The target is the head-tail connector protein from Endozoicomonas.

Target sequence: MTDLLDLTLVKQHIRSDRDDEDDYLKVLAGASIETFQDFTNRTLVDGDTLPEDLVDDEVPMNLTIQQGLLLLIGHWYENREMTTERPLTEIPTATHALWSPYKWYHLGDVEEKTHDASR

Starting binder sequence: QFYLNEEEVLRIARQLRDEYGMDTSKMSIGSQWTQRPAARYGGRLVYYAPVRSPDFPNAYVVLYFDEDGDIEAEFIESLEDLQ

All structures and binding outcomes here are computed predictions, and none comes from an experiment.

## Step 1: positions 17, 24 and 52

The starting binder, the first baseline, takes three substitutions: arginine 17 to aspartate, threonine 24 to alanine and arginine 52 to phenylalanine. Arg17 forms a salt bridge and Thr24 a hydrogen bond with target Glu111, while Arg52 rests on target Trp104 and hydrogen-bonds to the target's Asp56 backbone.

Predicted affinity falls, and the baseline stays. No reliable complex emerges. Losing both partners of Glu111 and putting a negative charge nearby may be costly, but the three effects cannot be separated.

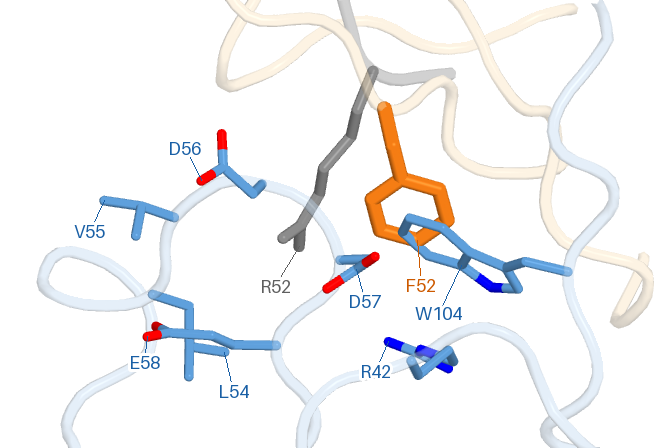
Arginine 52 (old, gray) to phenylalanine (new, orange), overlaid on the earlier pose near Asp56 and Trp104 of the target (blue). Only one of the repeated predictions is pictured each time, with dashes for its possible hydrogen bonds; the text goes by what most predictions agree on, which may be fewer bonds.

## Step 2: position 27

The substitution is methionine 27 to glutamine. This loop methionine lies against target Leu107 and shares a backbone hydrogen bond with it.

The variant is dropped, as predicted affinity falls. Its placement on the target is uncertain. A polar amide is probably a poorer neighbor for leucine than the greasy methionine.

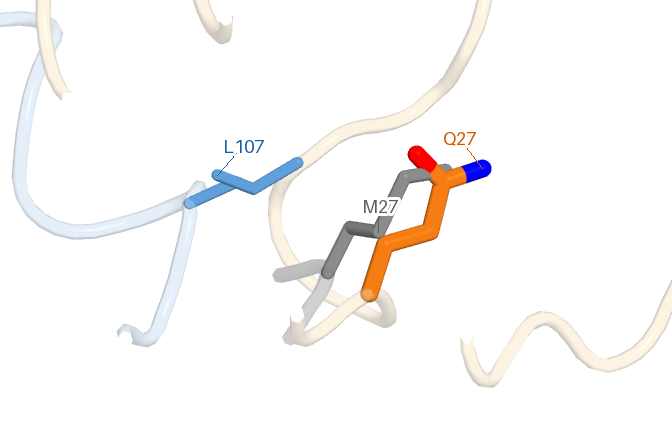
Methionine 27 to glutamine, with target Leu107.

## Step 3: positions 24, 30 and 35

This step changes threonine 24 to proline, glycine 30 to proline and glutamine 35 to alanine. Thr24 hydrogen-bonds to target Glu111, Gly30 grazes target Lys103 and Trp104, and Gln35 has no lasting contact.

Predicted affinity is about level, so none is kept. Pro24 meets target Leu107 and bonds through its backbone to Gly108, and Pro30 leans on target Trp104. These gains may offset the loss of the Glu111 bond and of binder Glu6's packing.

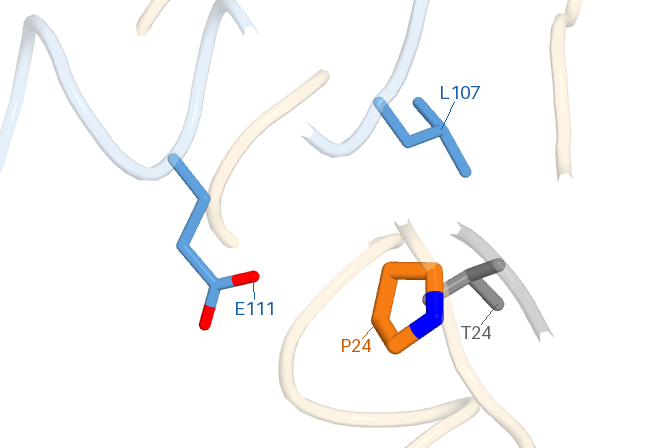
Threonine 24 to proline, with target Leu107 and Glu111.

## Step 4: position 6

In the binder's first helix, glutamate 6 to lysine replaces a residue lying against target Tyr105 and Val110.

Predicted affinity hardly moves, and the baseline stands. Lys6 makes no stable contact, which suggests that the glutamate's packing adds little here.

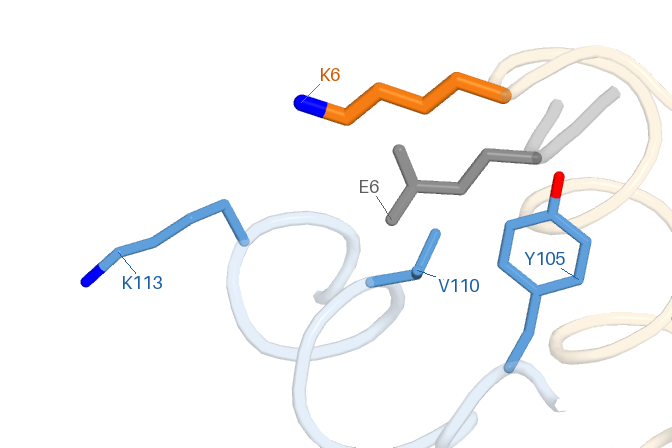
Glutamate 6 to lysine, with target Tyr105, Val110 and Lys113.

## Step 5: position 31

Serine 31 to histidine alters a loop residue that touches target Tyr105 and hydrogen-bonds to the target's Lys103 backbone through both its side chain and its main chain.

With predicted affinity essentially unchanged, serine stays. His31 keeps the main-chain bond, packs against both residues and hydrogen-bonds to Tyr105, while binder Tyr3 leaves target Pro101. Gains and losses appear to cancel.

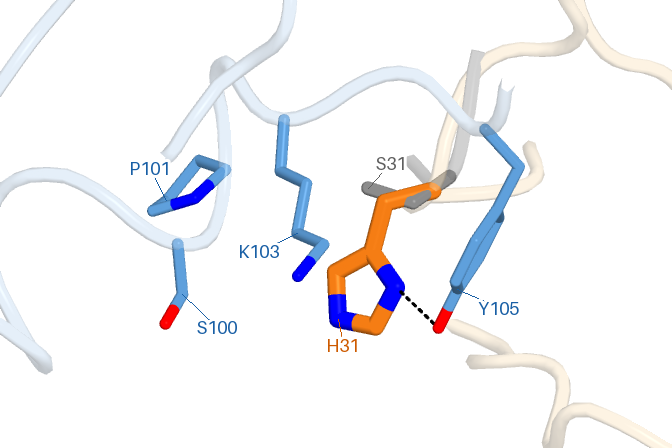
Serine 31 to histidine, with target Lys103 and Tyr105.

## Step 6: position 52

The substitution is arginine 52 to isoleucine, in the loop that reaches target Trp104 and the backbone of target Asp56.

Predicted affinity rises, making this the new baseline. Ile52 keeps only the Trp104 contact, and the binder shifts. Its Leu4 gains target Tyr105, its Val9 gains Leu107, its Tyr3 moves from Pro101 to Ser100, and its Glu6 loses its packing. A compact hydrophobic side chain may suit the tryptophan ring better, though the shift could also contribute.

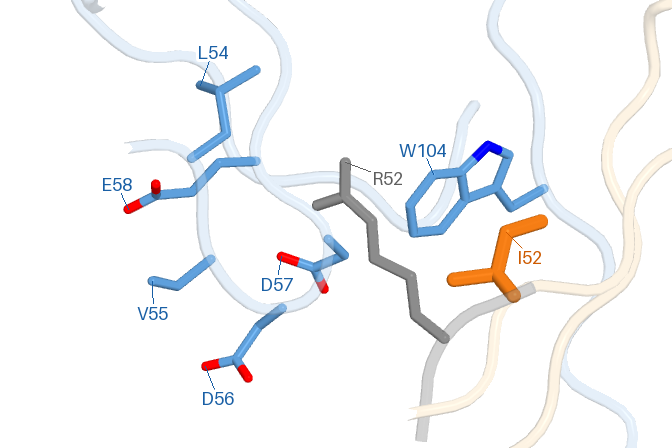
Arginine 52 to isoleucine, with target Asp56 and Trp104.

## Step 7: position 29

Next comes isoleucine 29 to tyrosine. From the binder's first strand, Ile29 makes a backbone hydrogen bond to target Tyr105 and nestles against target Leu107.

Predicted affinity falls sharply, and isoleucine is retained. The variant finds no convincing binding position. A large ring plausibly crowds Leu107 and disturbs the pairing of the backbones.

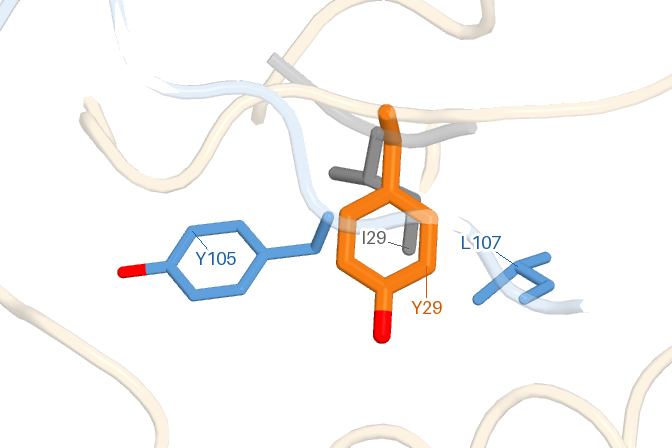
Isoleucine 29 to tyrosine, overlaid on the earlier pose, with target Tyr105 and Leu107.

## Step 8: positions 10, 12 and 29

The substitutions are leucine 10 to methionine, isoleucine 12 to valine and isoleucine 29 to tryptophan. In the first helix, Leu10 contacts target Val110 and Ile12 brushes target Leu107. Ile29 engages target Tyr105 and Leu107.

A steep fall in predicted affinity leaves the baseline in place. No dependable complex is modelled. Given step 7, the bulky Trp29 is the likeliest cause, although the helix substitutions may share responsibility.

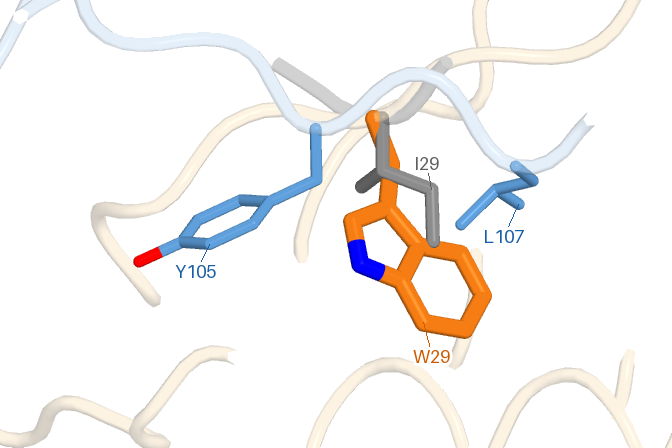
Isoleucine 29 to tryptophan, with target Tyr105 and Leu107.

## Step 9: position 31

Serine 31 to glutamine replaces a residue that now sits against target Pro101 while bonding to the target's Lys103 backbone.

Predicted affinity falls a long way, so serine remains. The binder cannot be placed with confidence. A long, flexible side chain may fit poorly so near the target's backbone. Size alone is an incomplete explanation, since histidine is tolerated on the earlier baseline.

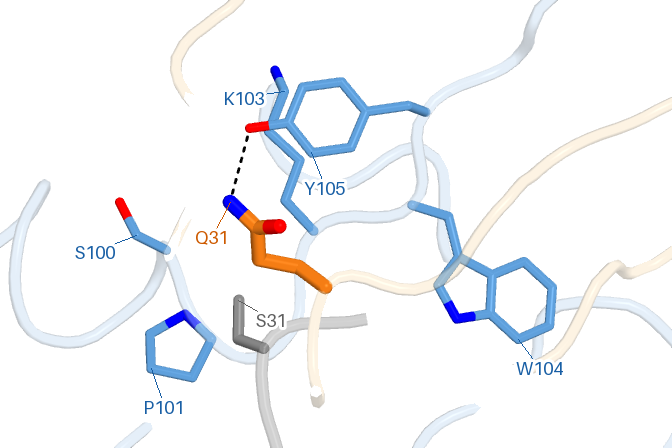
Serine 31 to glutamine, with target Pro101, Lys103 and Tyr105.

## Step 10: position 31

The substitution serine 31 to lysine acts on the same contacts with target Pro101 and Lys103.

Here too predicted affinity falls heavily, and the variant is set aside. Its binding position is unresolved. Lysine is long and flexible like glutamine, and its charge may also be unwelcome beside target Lys103.

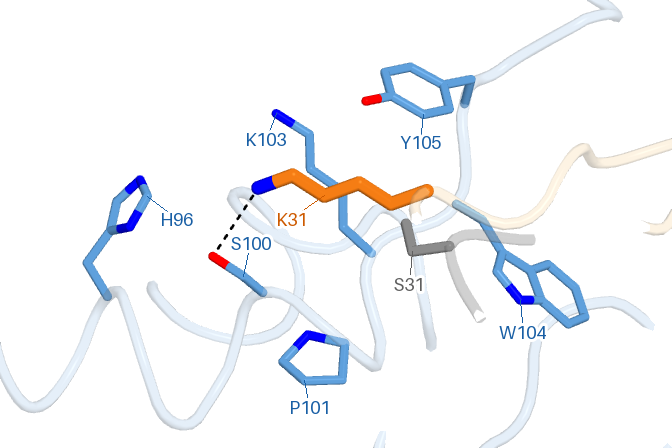
Serine 31 to lysine, with target Pro101, Lys103 and Tyr105.

## Step 11: position 32

In the binder's second strand, glutamine 32 to valine changes a residue that only skims target Pro101.

Predicted affinity rises, and Val32 joins the baseline. The valine settles against Pro101, and binder Tyr3 picks up target Phe39 and Lys103. Valine favors strands and offers the proline ring a nonpolar surface, and either property could help.

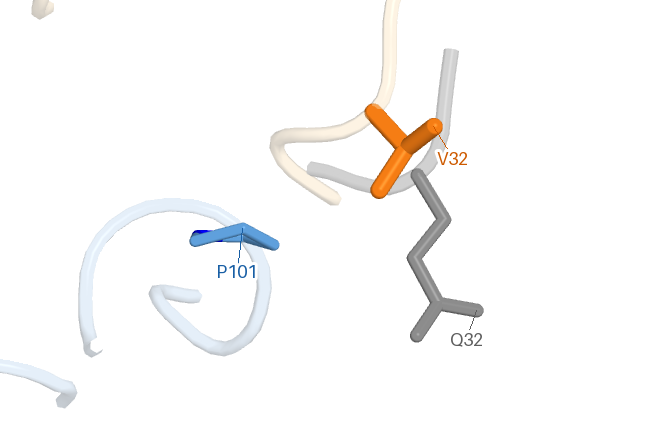
Glutamine 32 to valine, with target Pro101.

## Step 12: position 3

Tyrosine 3 to glutamate removes a ring near the binder's N terminus that rests on target Phe39 and Lys103.

There is no clear change in predicted affinity, and tyrosine is kept. Glu3 instead hydrogen-bonds to target His96 and Ser100, apparently an even trade.

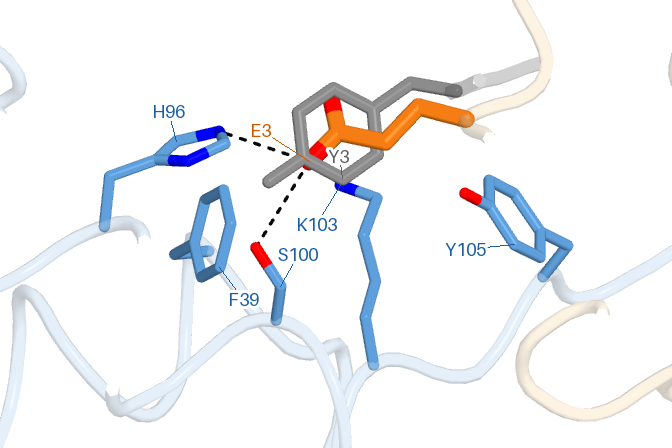
Tyrosine 3 to glutamate, with target Phe39, His96, Ser100 and Lys103.

## Step 13: positions 9, 30 and 31

This step combines valine 9 to alanine, glycine 30 to proline and serine 31 to alanine. Val9 contacts target Tyr105 and Leu107, and Gly30 lightly touches target residues 103 to 105. Ser31 lies against target Lys103 and bonds to the backbone there and at Ser100.

All three enter the baseline, because predicted affinity rises. Ala9 keeps Tyr105, Pro30 makes only glancing contact, and Ala31 keeps the main-chain bond to Lys103 while packing against Lys103 and Tyr105. Binder Glu6 regains target Tyr105 and Val110 and forms a salt bridge with Lys113, while binder Tyr3 and Arg14 lose contacts. Smaller side chains may let the helix settle around Tyr105, and proline may stiffen the strand, but this step cannot apportion the credit.

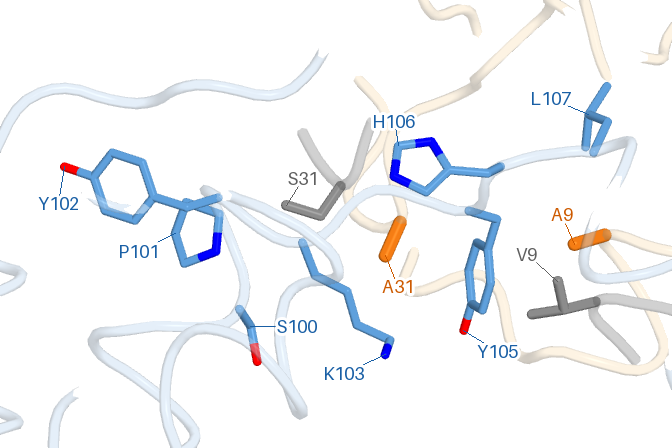
Serine 31 to alanine and valine 9 to alanine, with target Lys103, Tyr105 and Leu107.

## Step 14: position 9

Alanine 9 to isoleucine enlarges a helix residue that faces target Tyr105.

Predicted affinity falls, so alanine stays. Ile9 still touches Tyr105, but binder Leu4 no longer does, and new contacts from binder Tyr3 and Thr24 do not compensate. The branched side chain probably takes up too much room beside the ring.

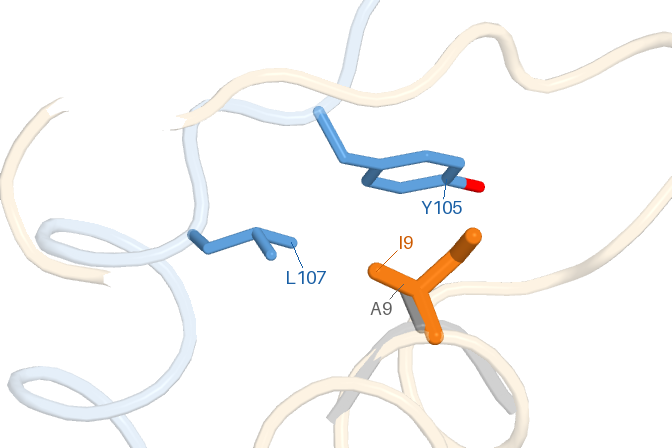
Alanine 9 to isoleucine, with target Tyr105 and Leu107.

## Step 15: position 3

Tyrosine 3 to glutamate is applied to the current baseline, where the tyrosine rests on target Ser100.

Again predicted affinity holds steady, and the substitution is not adopted. Glu3 makes only faint contact with target His96 and Ser100, suggesting that this position carries little of the interface.

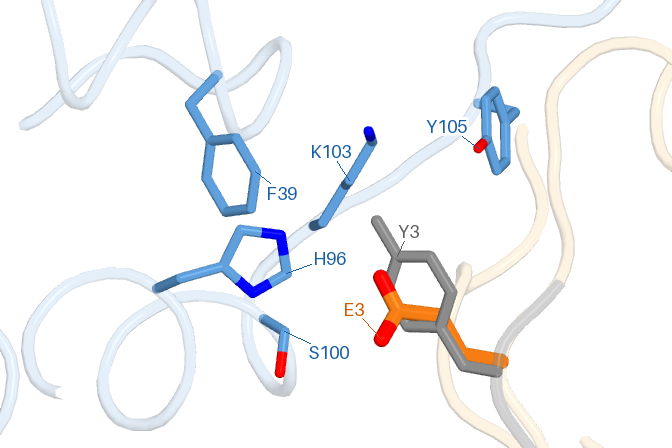
Tyrosine 3 to glutamate, with target His96 and Ser100.

## Step 16: position 5

The substitution asparagine 5 to methionine affects a loop residue at the fringe of target Tyr105.

The baseline stays, with predicted affinity much the same. Met5 also just brushes the ring, so its greater hydrophobicity seems to go unused.

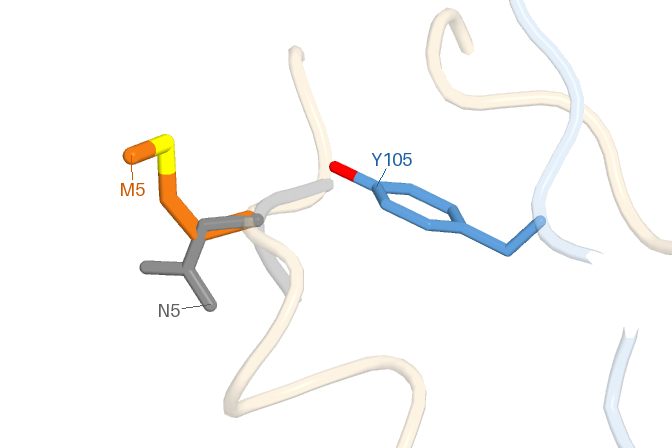
Asparagine 5 to methionine, with target Tyr105.

## Step 17: position 10

Leucine 10 to phenylalanine changes a helix residue lying across target Val110, Glu111 and Thr114.

Predicted affinity neither rises nor falls appreciably, and leucine remains. Phe10 contacts only Val110, and binder Glu6 and Ala13 lose some packing. Hydrophobic cover for Val110 may be enough here.

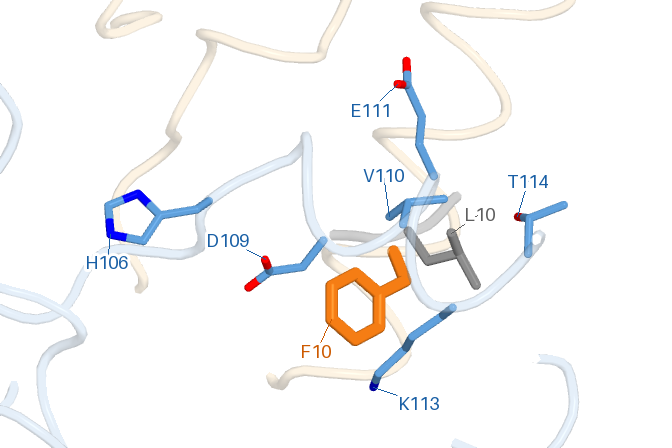
Leucine 10 to phenylalanine, with target Val110, Glu111 and Thr114.

## Step 18: position 31

Alanine 31 to serine restores the original residue. Ala31 packs against target Lys103 and Tyr105 and shares a backbone hydrogen bond with Lys103.

Predicted affinity falls, and alanine is retained. Ser31 keeps those contacts and adds hydrogen bonds to the target's backbone at Ser100 and Lys103, so the contacts alone do not explain the loss. The bonds may fail to repay the cost of stripping water from the hydroxyl. This reversal supports a share for Ala31 in the gain at step 13.

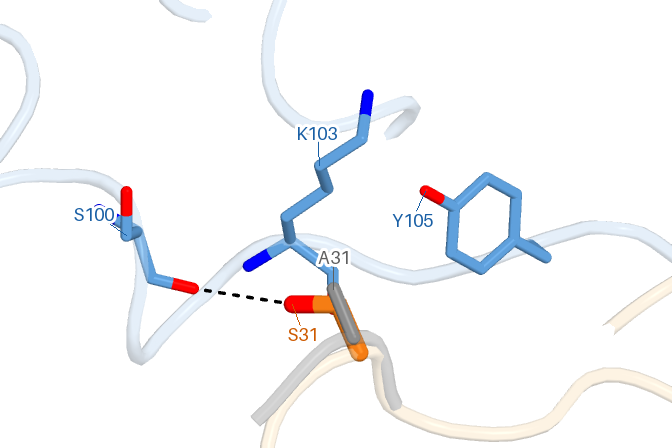
Alanine 31 to serine, with target Ser100, Lys103 and Tyr105.

## The resulting design

The best design is the baseline from step 13, carrying Ala9, Pro30, Ala31, Val32 and Ile52. Its predicted affinity is far above that of the starting binder, and its interface is modelled with confidence.

Final binder sequence: QFYLNEEEALRIARQLRDEYGMDTSKMSIPAVWTQRPAARYGGRLVYYAPVISPDFPNAYVVLYFDEDGDIEAEFIESLEDLQ

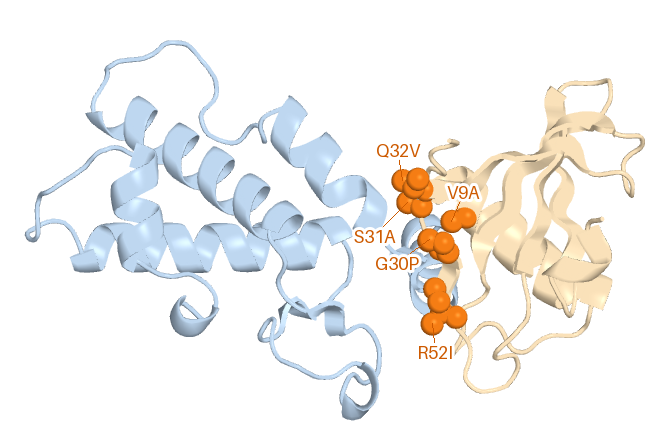
The final complex, with the target pale blue, the binder pale orange and side chains that differ from the start as orange spheres.

## What the target wants

The predictions favor a binder that pairs its backbone with target Lys103, Tyr105 and Leu107, here through positions 31, 29 and 27, and surrounds that stretch with well-fitted nonpolar side chains. On the binder, Met27 and Ile29 cover target Leu107, Val32 meets Pro101, and Ile52 meets Trp104. Alanine is preferred at positions 9 and 31, on either side of the binder's contact with target Tyr105.

Binder position 10 accepts leucine or phenylalanine against target Val110. Binder Arg17 and Thr24 supply polar partners for target Glu111, though neither is tested alone. Positions 3, 5 and 6 appear tolerant.

The predictions argue against large aromatic rings at binder position 29, glutamine at 27, isoleucine at 9, and glutamine or lysine at 31. Even serine at 31 trails alanine, so an extra hydrogen bond is no guarantee of higher predicted affinity.